User: The target is the Piso0_000653 protein from Debaryomycetaceae, possibly just one domain of it.

Target sequence: MKVKFVSIISRDDKPLYIQAFDLDQAEFNDPKNANKFLQYNFLSHMALDILASPISLQIREQQDSTEDNEGVILLFIQEGVTVYGYETSTALKLVIGLGRDDEESRKQENDDKSGNTGNIKAERDGVKRIKDIFMQIHKCYIKAICNPFSNFDDENQGSEEMLQNERFDHNIKRIVNEWNAR

Starting nanobody sequence: EVQLVESGGGLVQPGGSLRLSCAASGFTFDIYIMAWFRQAPGKEREGVSGIVSDTGFKYYADSVKGRFTISSDNAKNTVYLQMNSLRPEDTAVYYCARGDGEIILPLNPDEFYYWGKGTLVTVSS

In silico complex, binder last:
């Protein structure tokens, strides 16, 4: 499974960052890549709507009772993407979408069409892997907003302007690429 | 074709325990949820618990939280529901279900397409 998008939402439920990953390796202007980016942006806004709504309390209660989930929240599954959330102690909300690349999806479809019984795949450490990338994204966020070279004023600027830069984007891409390679 | 076969139902006294099994075969592909639902006489089918296939993420209905535990065995294509501290209101036919595609409310039976035939659990003195 691969991270398809990362989103960061402020404590005030404002979108701070969204980036798509693992896009098709086809041509740069491939309409499929444009459609996937729009789909991931839509999924990120759905996640925001759920997290900002009263239903999020019910979802968390249904999912928070076990150490097996480690504070990770399942928000929804849509269009082959499983969307997870994590809320930090400062009410920052982190969102990732997980999916399979086209080769993995095609392989499993062929196994099913051949009558091969697939195993119920419950990756034993899957939730821990999700927790790990949330913690790395959070660490990257903290470094971005607390960077002594960006602004020495103690003003909290809402973080969006501080996350809209090539350095932050590069660091998130590195985290995601390393996670996807494992 | 997806087939789901439940087992492990029976009669048990209040406060007792049972372990349900769901043997699964003919799975299609990709990300899916394996879930347990139950239906008491004269009531609508309700969600109990589920597990996400690729991550092992688990969720529970409020009525069973802390008493029931869902788990899976990858090698046997089997999902389990360990039911502890059983109460008379847990009496129902328990169904194993598989949901794939678009799922937002995974305790809602309308979002699940594949179903087993059910196994009866009776909690009575």
């Amino acid at each position: 499974m691969k991270v398809k998008f990362v989103s960061i939402i402020s404590r005030d439920d404002k979108p701070l960052y969204i980036q798509a990953f693992d896009l098709d390796q086809a041509e740069f202007n491939d309409p499929k890549n444009a459609n996937k980016f729009l789909q991931y942006n839509f999924l990120s806004h759905m996640a925001l709507d759920i997290l900002a709504s009263p239903i999020s309390l019910q979802i968390r209660e249904q999912q928070d009772s076990t150490e097996d989930n480690e504070g990770v929240i399942l928000l929804f599954i849509q269009e082959g993407v499983t969307v997870y959330g994590y809320e930090t102690s400062t009410a920052l909300k982190l969102v990732i979408g997980l999916g399979r690349d086209d080769e993995e999806s095609r392989k499993q479809e062929n196994d099913d069409k051949s009558g091969n019984t697939g195993n119920i795949k419950a990756e034993r450490d899957g939730v821990k892997r999700i927790k790990d990338i949330f913690m790395q994204i959070h660490k990257c966020y903290i470094k971005a907003i607390c960077n002594p070279f960006s602004n020495f004023d103690d003003e909290n600027q809402g973080s969006e302007e501080m996350l809209q830069n090539e350095r932050f984007d590069h660091n998130i891409k590195r985290i995601v690429n390393e996670w996807n390679a494992r | 074709e997806v087939q789901l076969v439940e087992s492990g139902g029976g009669l048990v006294q209040p406060g007792g325990s049972l372990r349900l099994s769901c043997a699964a075969s003919g799975f299609t592909f990709d990300i899916y949820i394996m879930a347990w639902f139950r239906q008491a006489p004269g009531k609508e089918r309700e969600g109990v618990s589920g597990i996400v296939s690729d991550t092992g993420f688990k969720y529970y209905a409020d009525s069973v939280k802390g008493r029931f535990t869902i788990s899976s065995d990858n090698a046997k294509n089997t999902v389990y529901l360990q039911m502890n501290s059983l109460r008379p209101e847990d009496t129902a036919v328990y169904y194993c279900a598989r949901g794939d595609g678009e799922i937002i409310l995974p305790l809602n039976p309308d979002e699940f397409y594949y179903w087993g035939k059910g196994t009866l659990v009776t909690v009575s003195s």

Reply: All the structures and outcomes here come from computation, and none from experiment.

User: Numbering each chain sequentially, what does F57W in the nanobody's CDR2 do?

Reply: It is predicted to impair binding severely. The binder's Phe57 nestles among the target's Gln63, Asn69, Val72, Ile73, Leu74, Tyr84 and Val127, and with tryptophan there the complex cannot be modelled reliably. A site that surrounds a phenyl ring so closely probably lacks room for the larger indole. The starting design remains the parent.

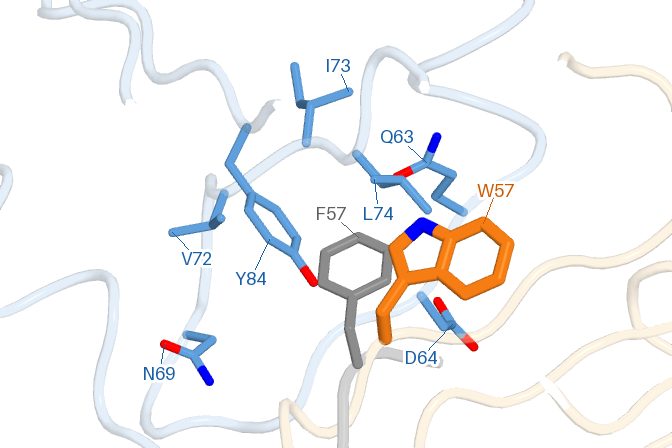
F57W near the target's Gln63, Asn69, Val72, Leu74 and Tyr84, with the old side chain gray, the new one orange and target residues blue. Here and below, any dashes link polar atoms that lie close in one sampled model; some don't hold up in repeat predictions, and the text doesn't count them.

User: What about T55W, in the same loop?

Reply: This swap is also predicted to be very harmful. The binder's Thr55 lies against the target's Met1, Tyr84 and Ile130, hydrogen-bonds to Tyr84 and makes a backbone hydrogen bond with Val127. Tryptophan again yields no trustworthy binding arrangement, perhaps because it is too bulky for the space a threonine fills. The swap is dropped.

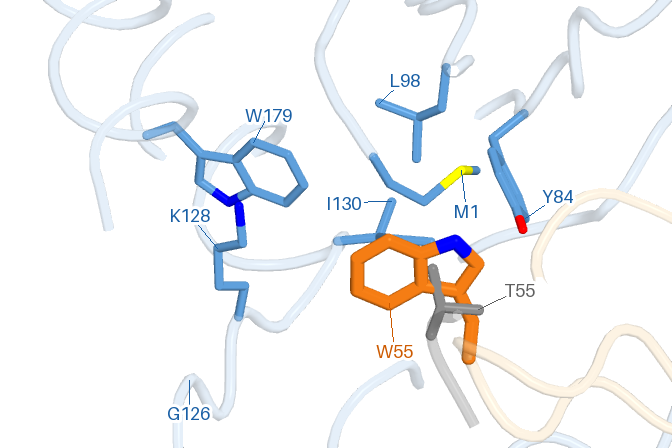
T55W with the target's Met1, Tyr84, Leu98, Ile130 and Trp179.

User: How does E102T in CDR3 fare?

Reply: It is predicted to improve binding. The binder's Glu102 rests against the target's Gln78, and Thr102 does the same, so the contacts do not explain the gain. One possibility is that threonine, being β-branched, favors an extended backbone next to the binder's Ile103, which pairs with the backbone of the target's Ile77. This design becomes the parent.

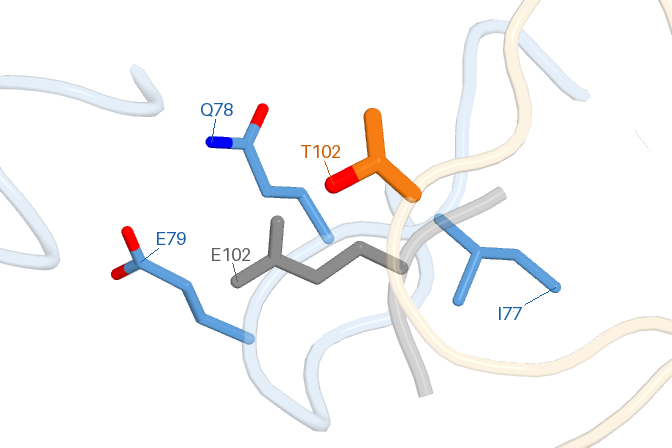
E102T beside the target's Ile77, Gln78 and Glu79.

User: And K58Q, back in CDR2?

Reply: The prediction is that it weakens binding. The binder's Lys58 hydrogen-bonds through its backbone to the target's Asn69, whereas Gln58 pairs with the backbone of Asp64, and the nanobody shifts position. Its Asp30 gains a salt bridge with the target's Arg100, but its Phe27 and Phe29 lose their contacts with the target's Gly118, Gln108 and Glu109. The positive charge may be useful near an acidic target loop that includes Asp64 and Glu67. Lys58 stays.

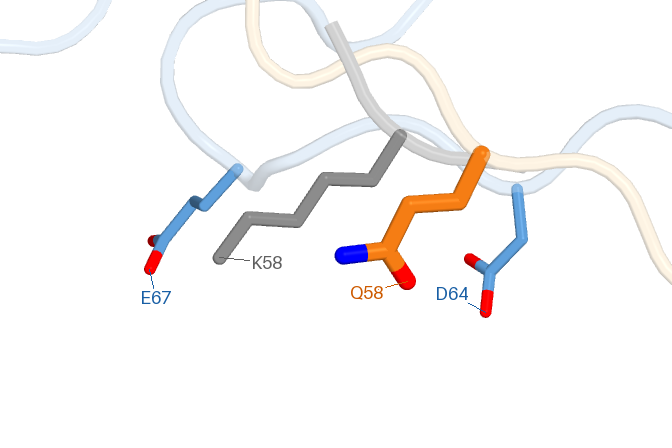
K58Q near the target's Asp64 and Glu67.

User: What happens with F27A in CDR1?

Reply: It is predicted to be harmless, though no better. The binder's Phe27 touches the target's Gly118, while alanine makes no lasting contact. The binder's Met34 and Asn74 also come away from the target's Ile120, and its Phe29 from Gln108. Since all this costs so little, these contacts seem peripheral. The parent is unchanged.

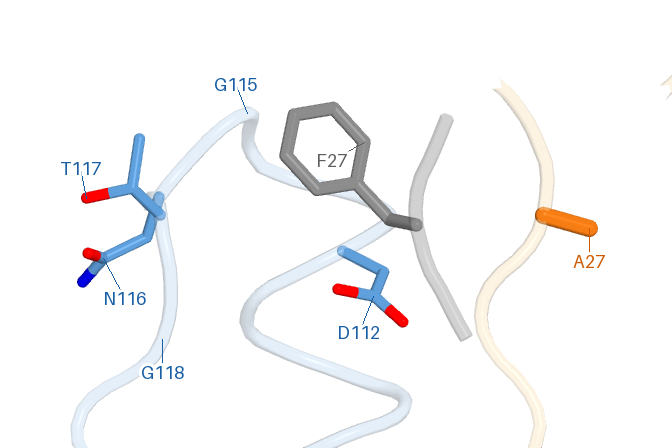
F27A alongside the target's Asp112 and the stretch from Gly115 to Gly118.

User: What does T55F do?

Reply: It is predicted to diminish binding. The binder's Thr55 hydrogen-bonds to the target's Tyr84 and touches both it and Ile130. Phe55 keeps Ile130 and reaches Leu98, Lys128 and Trp179, but gives up Tyr84 entirely, and the nanobody moves on the target. Taken with the tryptophan result, this suggests that a rigid aromatic ring fits poorly here, however hydrophobic the surroundings. It is not kept.

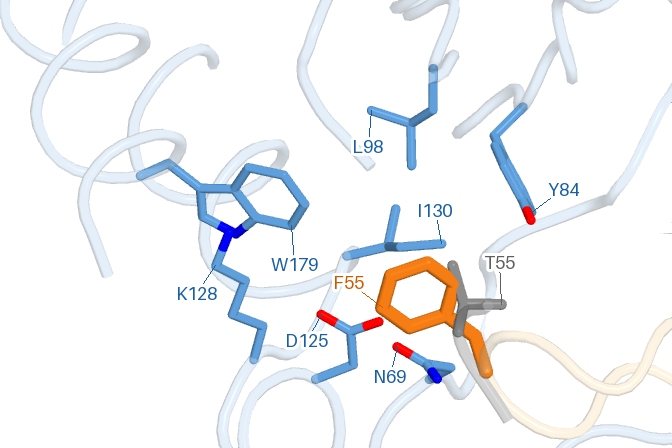
T55F among the target's Tyr84, Leu98, Lys128, Ile130 and Trp179.

User: And S53Q, also in CDR2?

Reply: A large loss of binding is predicted. The binder's Ser53 shares a backbone hydrogen bond with the target's Ala122, and Gln53 has no stable contact at all. The binder's Ile33 also loses the target's Ile77, and its Met34 loses Ile120, although its Tyr59 and Tyr60 pick up the target's Gln62. A backbone bond needs no particular side chain, so the long glutamine may be disturbing how the loop sits. The parent keeps Ser53.

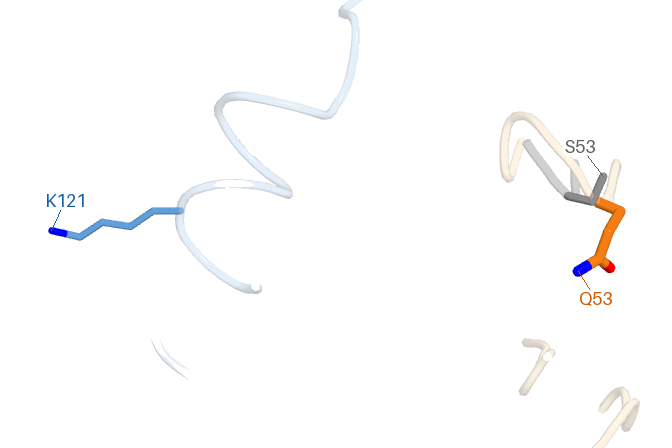
S53Q near the target's Lys121.

User: How about F29S in CDR1?

Reply: This one is predicted to boost binding. The binder's Phe29 leans on the target's Gln108 and Glu109, while Ser29 has no steady partner. The changes extend elsewhere: the binder's Asp54 now touches and hydrogen-bonds to the target's Thr82, and its Ile31 meets Gly80. Its Phe27, Met34 and Ser53 let go of the target's Gly118, Ile120 and Ala122. Removing a large ring from a polar patch may let the loops settle better against the target's strands. The new parent carries F29S/E102T.

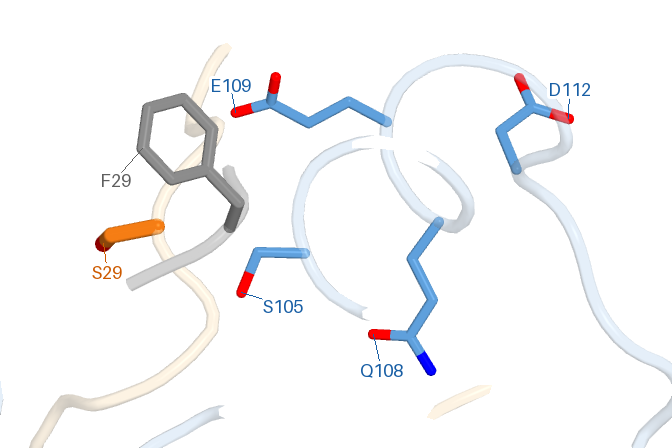
F29S facing the target's Ser105, Gln108, Glu109 and Asp112.

User: What does T55L do on that parent?

Reply: It is predicted to strengthen binding. The binder's Leu55 cannot make threonine's hydrogen bond to the target's Tyr84, but it keeps the packing against Tyr84, Gly126 and Ile130 and adds Leu98. Nearby, the binder's Val52 takes over the target's Leu74 from Phe57, which trades it and Ile73 for Ile130. The binder's Asp62 also no longer sits close to the like-charged Glu61 of the target.

Leucine probably fills this hydrophobic pocket better than threonine without the rigid bulk of a ring, though the aromatic swaps were made on earlier parents. The parent is now F29S/T55L/E102T.

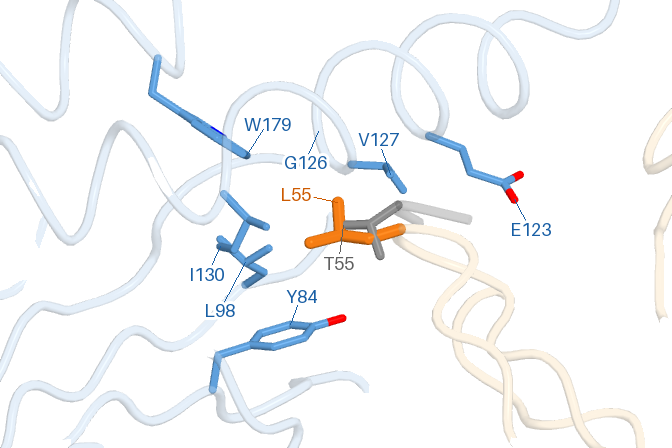
T55L among the target's Tyr84, Leu98, Gly126, Val127 and Ile130.

User: What about I31M in CDR1?

Reply: Methionine there is predicted to be harmful. The binder's Ile31 sits against the target's Met1, Ile77 and Gly80. Met31 retains Met1 and Gly80 but exchanges Ile77 for Thr82. The compact, branched isoleucine likely fits against Ile77 better than a longer, more flexible chain does, so it stays.

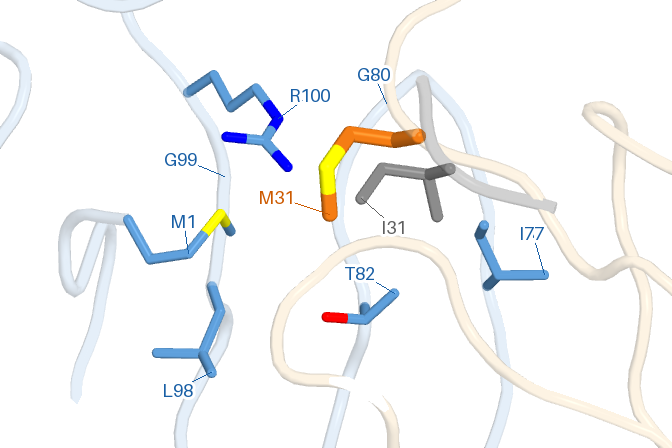
I31M with the target's Met1, Ile77, Gly80 and Thr82.

User: And L107G in CDR3?

Reply: It is predicted to weaken binding greatly. The binder's Leu107 lies against the target's Gln62, and glycine has no side chain to replace that contact. The nanobody shifts, and the losses reach CDR2, where Leu55 parts from the target's Gly126 and Phe57 from Gln63 and Ile130. Leucine may brace the whole arrangement, and glycine may also loosen the loop. The swap is discarded.

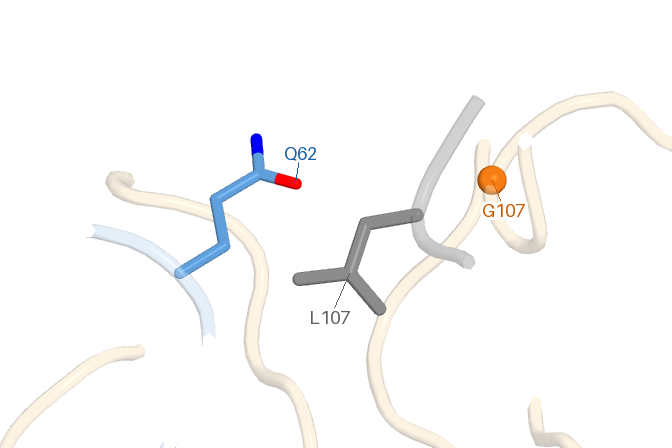
L107G next to the target's Gln62.

User: How does L105I, in the same loop, compare?

Reply: Binding is predicted to stay about the same. The binder's Leu105 touches Ile55 and Gln58 on a target helix, and Ile105 slides along it to touch Gln58 and Ile59. One hydrophobic partner replaces another, so either shape appears acceptable. With nothing gained, the parent keeps leucine.

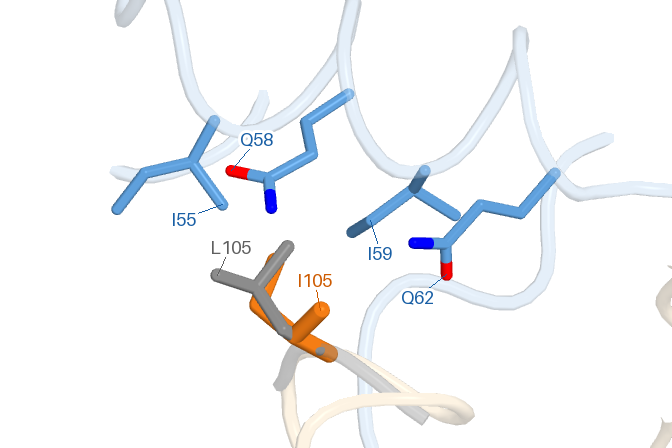
L105I against the target's Ile55, Gln58, Ile59 and Gln62.

User: What does I31D do?

Reply: It is predicted to impair binding sharply. Where the binder's Ile31 is seated on the target's Met1, Ile77 and Gly80, Asp31 only grazes the latter two. The binder's Asp30 loses the target's Arg100, and its Asp54 loses its packing on Thr82 and its hydrogen bond to Tyr84. A new hydrogen bond from the binder's Thr102 to the target's Gln78 does not make up for it. A charge is probably costly on this nonpolar patch, and like methionine, aspartate fails to keep a good contact with Ile77. Ile31 remains.

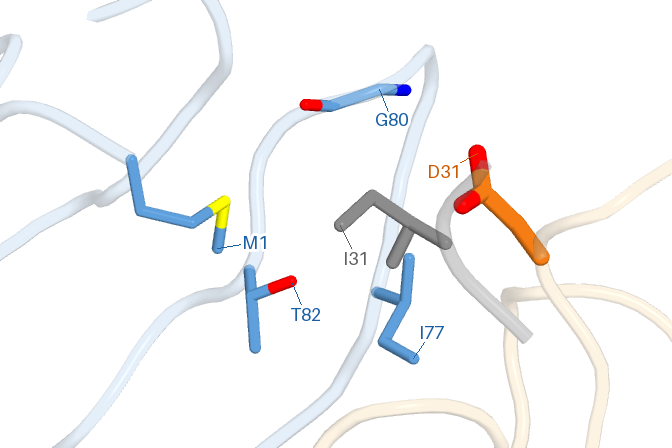
I31D near the target's Met1, Ile77, Gly80 and Thr82.

User: And S53N?

Reply: Its predicted effect is neutral. In this parent, the binder's Ser53 only brushes the target's Glu123. Asn53 makes a backbone hydrogen bond to the target's Arg100, as does the binder's Asp30, yet these bring no clear benefit. Asparagine may be tolerated because it is shorter than glutamine, but the parents differ too, so length may not be the whole story. Serine is retained.

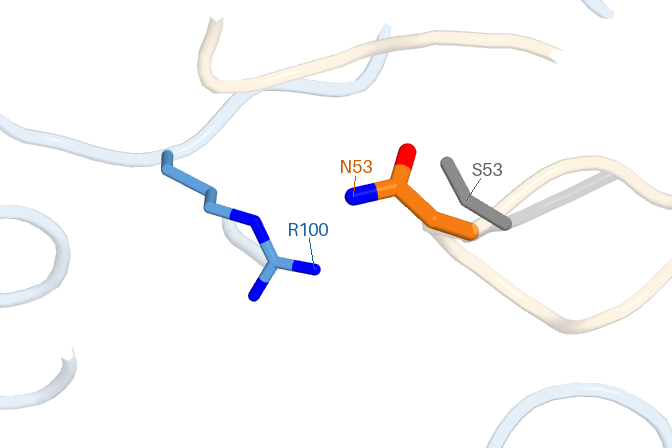
S53N beside the target's Arg100.

User: What about Y32S in CDR1?

Reply: It is predicted to be harmless, with no real gain. The binder's Tyr32 hardly reaches the target's Ile77, and the same goes for Ser32. The binder's Val52 and Ile103 pick up contact with Ile77, and its Phe57 with the target's Leu74, without changing the result. The tyrosine ring seems to contribute little to this interface, and the parent stands.

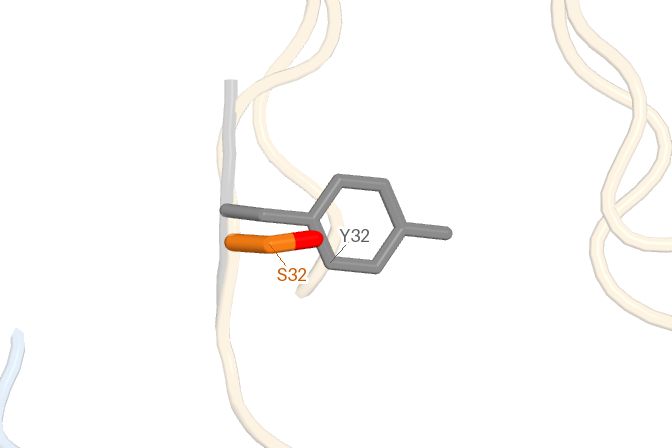
Y32S, with no target residue close enough to be drawn.

User: Which design is best overall?

Reply: It is F29S/T55L/E102T, which is predicted to bind far better than the starting nanobody, with a confidently modelled interface.

Its sequence is: EVQLVESGGGLVQPGGSLRLSCAASGFTSDIYIMAWFRQAPGKEREGVSGIVSDLGFKYYADSVKGRFTISSDNAKNTVYLQMNSLRPEDTAVYYCARGDGTIILPLNPDEFYYWGKGTLVTVSS

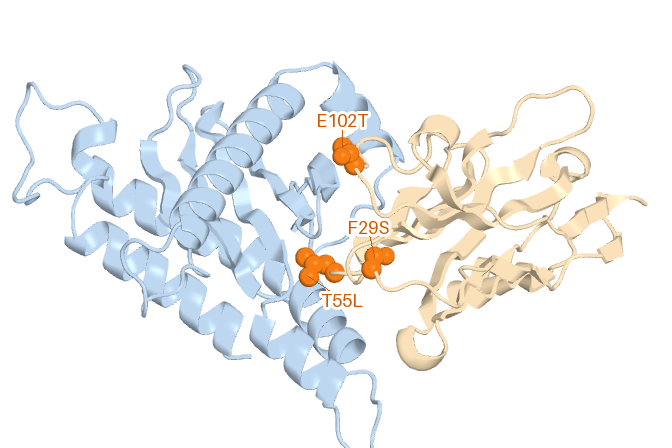
The whole final complex, with the target pale blue, the binder pale orange and the side chains that differ from the start as orange spheres.

User: So what does this target want from a binder?

Reply: The predictions favor closely fitted hydrophobic side chains, with CDR2 at the center. The binder's position 55 does best with leucine, in the pocket formed by the target's Tyr84, Leu98, Gly126 and Ile130. Position 57 prefers phenylalanine to tryptophan, against the target's Val72, Tyr84 and Ile130. Beside them, the binder's Asp54 hydrogen-bonds to the target's Thr82 and Tyr84, and lysine is favored over glutamine at 58, near the acidic loop.

In CDR1, isoleucine suits position 31, against the target's Met1, Ile77 and Gly80. Serine does better than phenylalanine at 29, and the rings at 27 and 32 appear dispensable. In CDR3, threonine is favored over glutamate at 102, Ile103 pairs with the backbone of the target's Ile77, position 105 accepts leucine or isoleucine, and Leu107 supports the fit at the target's Gln62.

On the binder, the predictions argue against aromatic rings at 55, tryptophan at 57, glutamine at 53, methionine or aspartate at 31, and glycine at 107.